# Refining a minibinder against RimM

The target was the ribosome maturation factor RimM from Bacteroidota: MQDKLYLGQLNNYNLSGEFVLNFEKNIFHELKEKGLIYIEIDNRLVPFFLLSVKRKSRTAAIVKFDDIITPKRLEKLADCKVYIIDSEEEIIQHDNNDDFDINSLIGFSLFDIEKGEIGKVKEINIYSYNVILIVFKGRREILVPYADEIIQEIDFDKKTILANLPEGLLDLYL

The starting design was a 65-residue minibinder: SNYTDEEKLLIVAQYVTGEMSKEDFKDALGRMDREDRRQAMLYLWYYLLGNEEIIEAIERVLRRQ

Structure prediction before any mutation:
Amino acid sequence: MQDKLYLGQLNNYNLSGEFVLNFEKNIFHELKEKGLIYIEIDNRLVPFFLLSVKRKSRTAAIVKFDDIITPKRLEKLADCKVYIIDSEEEIIQHDNNDDFDINSLIGFSLFDIEKGEIGKVKEINIYSYNVILIVFKGRREILVPYADEIIQEIDFDKKTILANLPEGLLDLYL
Amino acid sequence: SNYTDEEKLLIVAQYVTGEMSKEDFKDALGRMDREDRRQAMLYLWYYLLGNEEIIEAIERVLRRQ
Repeated sequence: MQDKLYLGQLNNYNLSGEFVLNFEKNIFHELKEKGLIYIEIDNRLVPFFLLSVKRKSRTAAIVKFDDIITPKRLEKLADCKVYIIDSEEEIIQHDNNDDFDINSLIGFSLFDIEKGEIGKVKEINIYSYNVILIVFKGRREILVPYADEIIQEIDFDKKTILANLPEGLLDLYL
Repeated sequence: SNYTDEEKLLIVAQYVTGEMSKEDFKDALGRMDREDRRQAMLYLWYYLLGNEEIIEAIERVLRRQ
């Protein structure tokens, strides 16, 4: 019998076949290293190889599968439970692991979905338990909260952050 | 710092309720030093994100006018 570890559930997907994986344990590092997950479909665990894994938040990642996925299959995968199977690492998880270090975002370029390039992350400060990215464009300082409502995507390979800033906010910073 | 926390919060409150125009809000921000501006923008951000403490503080400062 194979040991399986529940990771979480797939959620929203886009037309390019990317899914949000919401994980209950901090397993982002294992997810990137293994490159293989199992999706429960009709009470069966079906293996899927990962083409890419991007961190969305502390408890979410954006995953794309290295399989040809038809539109019909995309719908079937939504809300499915996701597992890894690994007799060595099994059940225990690595919550004290620093596999997501917020300071690794320093130097990343931040883009807005409508306005394009905003600047580079120079500092990361914590104000009242909220993580704030301090983004600079020249001498202009722009505060961007690290929050699910704002941060759409983080690409660690390209070192970019895609954000959805409220309308008109950038005008306040000038 | 040439603004108290209450003064910065009131300026943000007037903006988010529509009592202050966007242009007047930008002018107010321009008169602030860097640390005051940073704090005012944090109040605005927390309001936009639904932070209950900041929302209550804004309501309180408006009632004190």

The site on RimM combined a sheet surface, carrying Y127, I132, E141 and L143, with a hydrophobic patch running from P145 and I150 to the helical residues L169, L172 and Y173. The binder laid its third helix across both, while side chains from its first two helices gathered around the target's L172. Acidic target residues, E141 and D171, lay at the margins.

All structures here were computed, and every verdict on binding is a prediction drawn from a modeled interface, with nothing measured. Each variant was built on the best design so far, called the template, and compared with it. Replacements are always in the binder.

1. The S1→P variant and the template, at this point the starting design, were predicted to bind about the same. Position 1 sat in the loop at the binder's N-terminus, where neither serine nor proline kept hold of the target. Proline restricts the backbone, but that probably mattered little at a free chain end. The serine stayed.

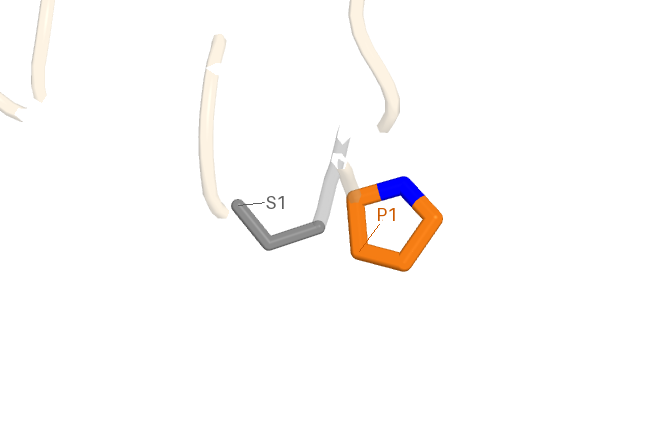
S1→P, with the old binder laid onto the new pose and no target residue near enough to draw; close-ups show old side chains in gray, new ones in orange and target residues in blue. Each close-up shows one of several predicted models, with close polar atoms joined by dashes; some don't hold up in repeat predictions, and the text doesn't count them.

2. The Y15→F + Y46→A variant was predicted to engage the target more strongly than the template did. In helix 1, Y15 had rested against the target's L172, which the phenylalanine only grazed. In helix 3, Y46 had hydrogen-bonded to the backbone of the target's Y127 and leaned on N130, and alanine gave up both. Lost contacts do not explain a gain. The binder also settled differently, so removing a bulky ring may have allowed a better overall fit, though neither replacement was tested alone. This variant became the template.

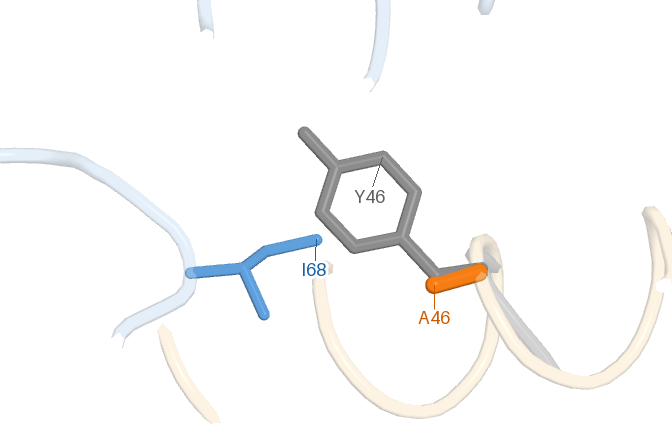
Y46→A near the target's I68, with the old binder laid onto the new pose.

3. Grafting L42→I + L48→I onto the template left its predicted grip about unchanged. Both positions lay in helix 3. L42 had sat against the target's Y127, I132 and L143, and isoleucine traded I132 for Y129. L48 had made no lasting contact, while I48 just brushed the target's P166 and L169. These swaps preserved size and hydrophobicity and seemed merely to reshuffle the packing. Neither was kept.

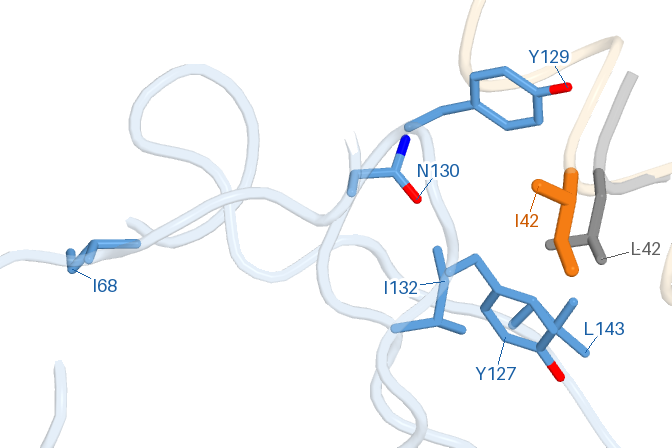
L42→I among the target's Y127, Y129, I132 and L143.

4. It seemed that W45→L + L49→M, placed in the template, was unfavorable to predicted binding. W45, in helix 3, had hydrogen-bonded to the backbone of the target's L143 while touching P145, I150, L165, P166 and L169. Leucine, smaller and lacking a ring NH, lost that bond and no longer reached I150, L165 or P166. One turn along, L49 had covered the target's P145, E149 and I150, whereas methionine met N130 and P145. The binder moved, and with both side chains withdrawn from I150, the hydrophobic patch was probably less well filled. The template stood.

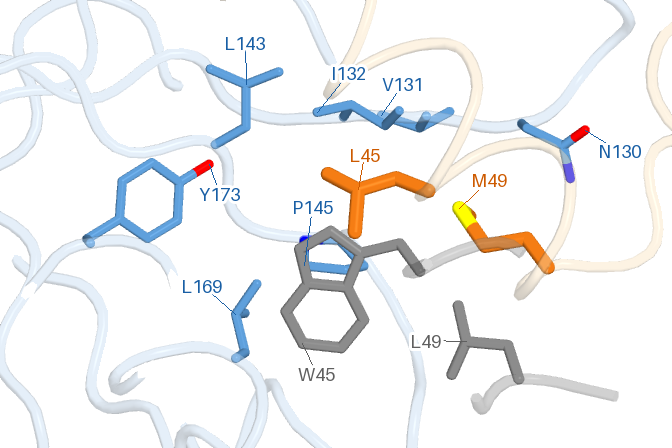
W45→L + L49→M beside the target's N130, I132, L143, P145 and L169.

5. The Y43→T + W45→I variant looked, in the model, like a worse binder than the template. Position 43, also in helix 3, exchanged a contact with the target's I68 for a hydrogen bond to Y127. Isoleucine at 45 kept the target's L143, P145 and L169 but, like leucine, lost the backbone hydrogen bond and the rest of the pocket. As the binder repositioned, its K26 gained a bond to the target's L174 backbone and its L49 left E149. The missing tryptophan was the likelier cause, although the pairing left that unproven. Both replacements were dropped.

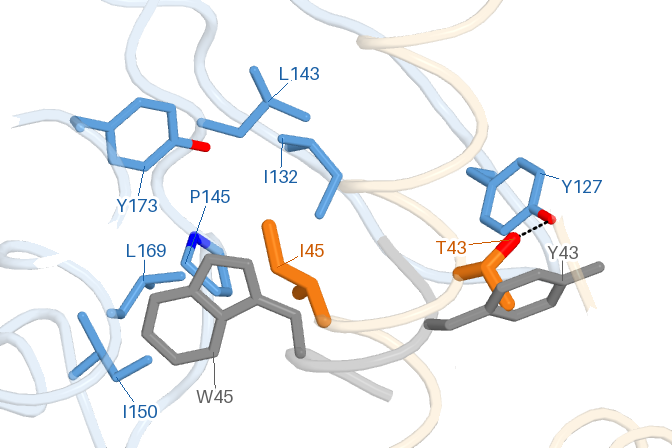
Y43→T + W45→I with the target's Y127, L143, P145, I150 and L169.

6. The N51→S variant was expected to keep roughly the affinity of the template. N51, in the loop after helix 3, had only skimmed the target's Y129, and the shorter serine fell out of reach. Elsewhere, the binder's R38 picked up the target's L143 and its M41 let go of L172. One small polar residue apparently served as well as another at this edge, and N51 remained.

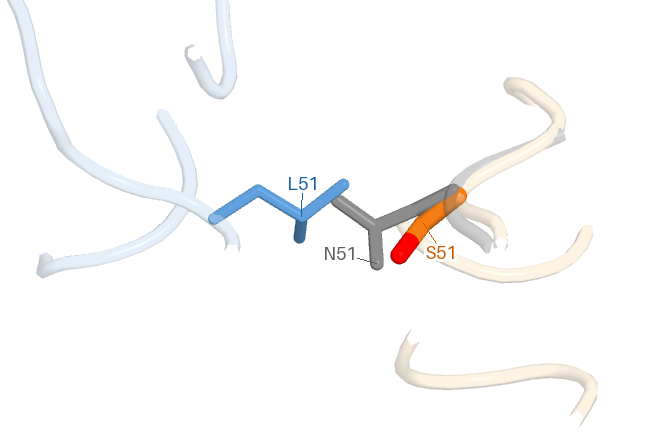
N51→S near the target's L51, with the old binder laid onto the new pose.

7. Set against the template, the T4→L + R38→N variant came out about even in predicted binding. Position 4, in the opening loop, stayed clear of the target with either residue. R38, in helix 3, had formed a salt bridge with the target's E141. In a somewhat altered pose, asparagine hydrogen-bonded to that same glutamate and touched L143, suggesting that a neutral polar partner could stand in for the charge. The template was unchanged.

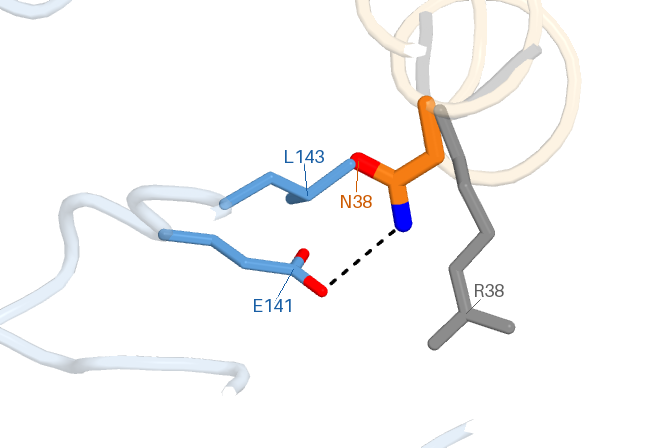
R38→N facing the target's E141 and L143, with the old binder laid onto the new pose.

8. The L44→F + E53→K variant engaged the target about as strongly as the template did, by prediction. L44, in helix 3, had lain just within reach of the target's L169 and L172, and the larger phenylalanine pressed against both. In helix 4, E53 had made glancing contact with the target's T70 and R73, which lysine lost. Either both changes mattered little or they offset each other. Neither was carried forward.

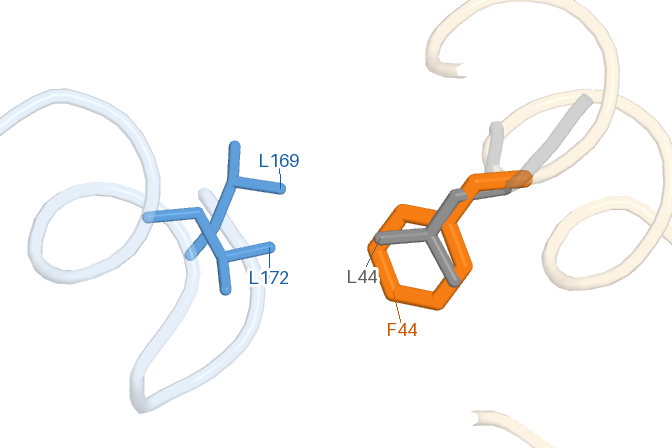
L44→F against the target's L169 and L172.

9. Adding L9→E + F25→M to the template loosened its predicted grip. Position 9, in helix 1, was away from the target before and after. In helix 2, methionine met the target's L172 just as F25 had, but the neighboring K26 lost its hydrogen bond to the backbone of the target's D171. A flexible chain may have supported this corner less well than a rigid ring, or the new charge at 9 may have disturbed the binder's own packing. The pair was discarded.

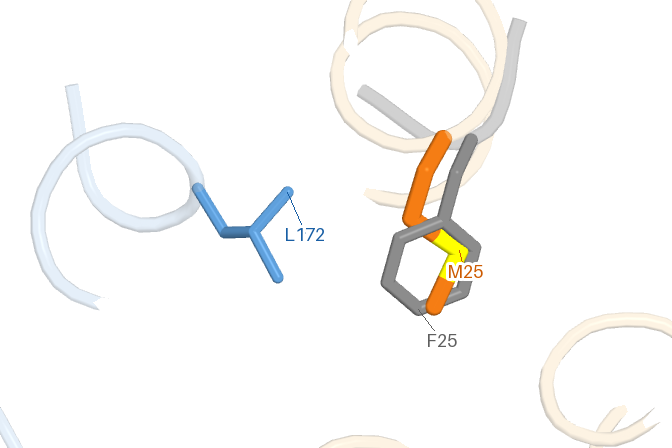
F25→M next to the target's L172.

10. In the template, E35→L + M41→K appeared unfavorable to computed binding. Both sat in helix 3, where position 35 had no stable target contact with either side chain. M41 had nestled against the target's L172 and Y173, while lysine lay against L143 and Y173. The binder shifted, its R38 reaching the target's L143 and its W45 hydrogen-bonding to Y173. A plausible cost was placing a charge among hydrophobic residues, which means stripping away water that favors it. The template stayed.

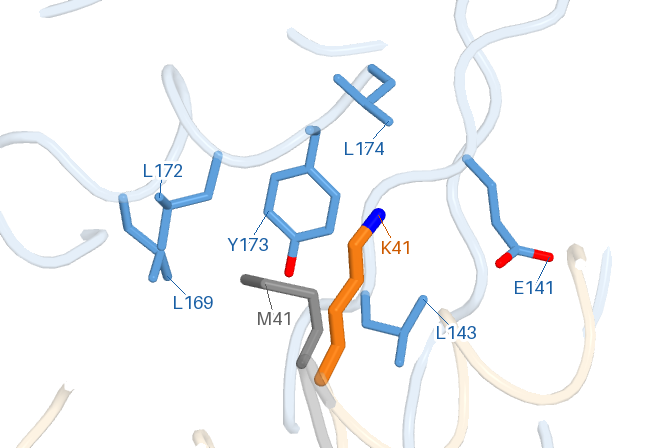
M41→K among the target's L143, L169, L172 and Y173.

11. The F25→D + L49→F variant looked like a far worse binder than the template in the prediction. No reliable bound arrangement emerged, so its contacts could not be read. F25 had covered the target's L172, a poor partner for a short, charged aspartate. L49 had fitted against the target's P145, E149 and I150, where a phenyl ring might have been too bulky. Either could have been responsible, and both were set aside.

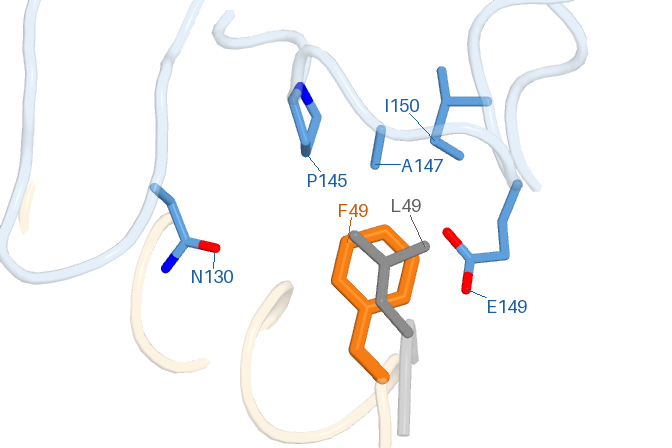
L49→F near the target's P145, E149 and I150.

12. The W45→R + E53→A variant was predicted to lose much of the template's affinity. Here too the model could not place the binder with confidence. E53 had been marginal, lying lightly against the target's T70 and R73, and had already been replaced in variant 8 without evident harm. Suspicion therefore fell on arginine at 45, which can donate hydrogen bonds but would bring a charge into the hydrophobic pocket around the target's P145 and L169. The template was retained.

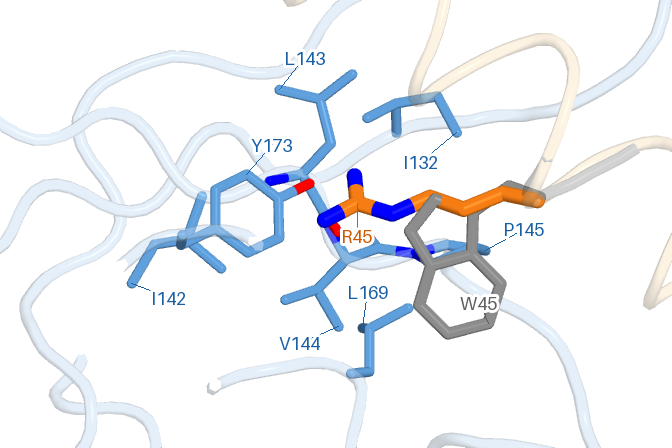
W45→R near the target's L143, P145, L169 and Y173, with the variant laid onto the earlier design's pose.

13. Compared with the template, the L42→K + L48→V variant was modeled as binding more weakly. Lysine at 42 kept the target's Y127 and L143 and hydrogen-bonded to N125, but lost I132. The binder's position changed, bringing its V48 and L44 against the target's L169 and breaking the bond from its K26 to the D171 backbone. A long, charged side chain may have suited the largely hydrophobic sheet surface poorly, though the valine's share was unknown. Neither was adopted.

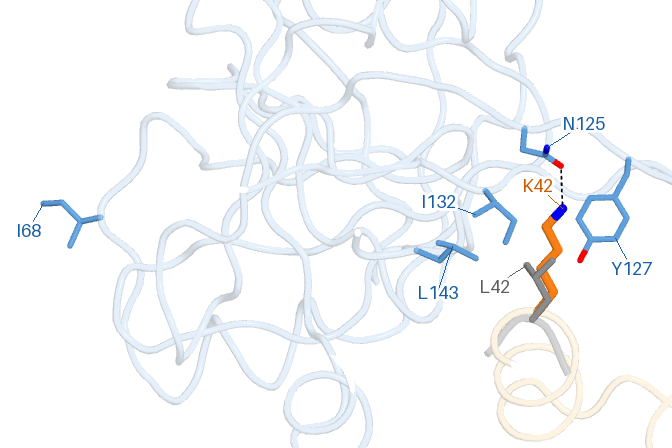
L42→K with the target's N125, Y127, I132 and L143.

14. The L42→A variant engaged the target more strongly in the model than the template did. Alanine gave up leucine's contacts with the target's I132 and L143 but kept Y127, and its backbone hydrogen-bonded to N130. Nearby, the binder's R38 gained the target's I134 and L143, and its Q39 reached Y127. This replacement was made alone, so the credit was its own. A small side chain probably let helix 3 and its other residues fit more snugly against the sheet, which the bulkier isoleucine and lysine had not offered. This became the template.

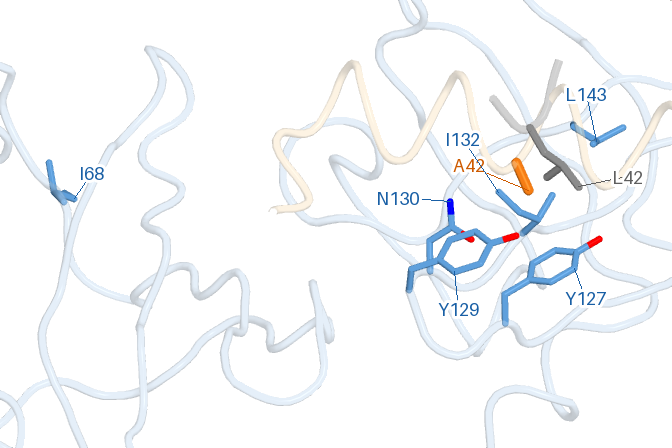
L42→A among the target's Y127, N130, I132 and L143.

15. Grafting Q39→W + Y43→D onto the template improved its predicted grip. Q39 had touched the target's Y127, and tryptophan spread over both Y127 and S128. Y43, by now resting on the target's Y129, gave way to an aspartate that hydrogen-bonded to S128. The binder's E35 and R38 also gained hydrogen bonds to Y127. Some contacts went, including the binder's K22 with G168, A42 with N130 and W45 with I132. Fuller enclosure of the target's Y127 likely outweighed them, but the two replacements could not be credited separately. Both entered the template.

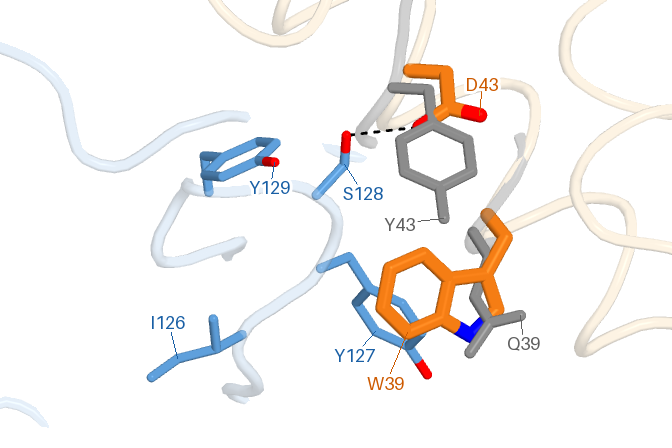
Q39→W + Y43→D beside the target's Y127, S128 and Y129.

16. It seemed that W45→F, placed in the template, was unfavorable to predicted binding. Phenylalanine still met the target's L143, P145 and L169, but it lost the hydrogen bond to the L143 backbone and fell short of I150, L165 and P166. Leucine and isoleucine had shown the same losses, and this time no second replacement clouded the result. An aromatic ring alone was evidently not enough, and the pocket appeared to want tryptophan's reach, its NH, or both. W45 stayed.

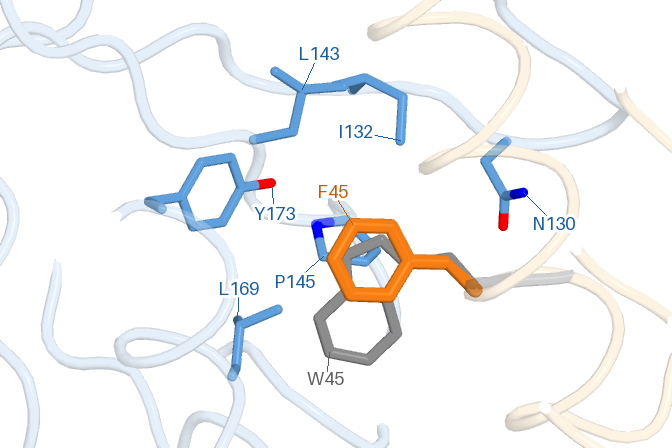
W45→F near the target's L143, P145 and L169, with the old binder laid onto the new pose.

The best design overall was variant 15, carrying Y15→F + Q39→W + A at 42 in place of L + Y43→D + Y46→A. It was predicted to bind far better than the starting design, with a confidently modeled interface: SNYTDEEKLLIVAQFVTGEMSKEDFKDALGRMDREDRRWAMADLWAYLLGNEEIIEAIERVLRRQ

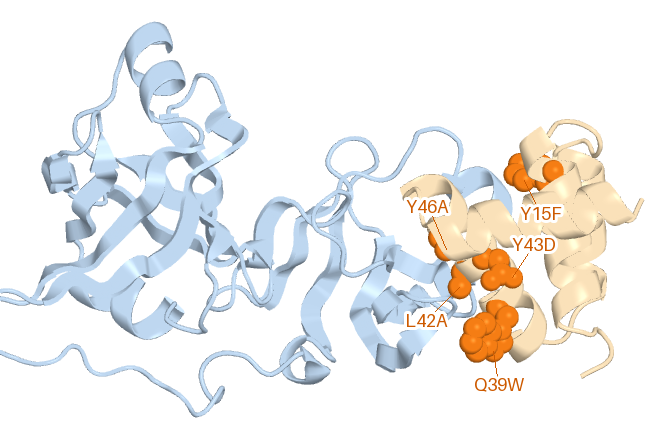
The final complex, with the target in pale blue, the binder in pale orange and the side chains that differ from the start as orange spheres.

For this site on RimM, the predictions favored a helix anchored by tryptophan at binder position 45, filling the pocket formed by the target's P145, I150, L165, P166 and L169 and bonding to the L143 backbone. Every variant that replaced it fared worse. Around that anchor they favored keeping hydrophobic side chains: L49 on the target's P145 and I150, and F25 and M41 on L172, joined there by F15. That evidence came from paired replacements and was less direct.

Toward the sheet, the predictions favored room, with alanine at binder position 42 and, less certainly, at 46. They also favored surrounding the target's Y127 and S128 with a broad ring at 39 and hydrogen-bonding groups at 35, 38 and 43. At the rim, the binder's K22 paired with the target's D171 and its R38 with E123 and E141, although asparagine at 38 had been tolerated in an earlier template. The changes to avoid were a smaller side chain at 45 and, judging from the paired variants, a charge at 25, 41, 42 or 45, where the binder faced hydrophobic target surface.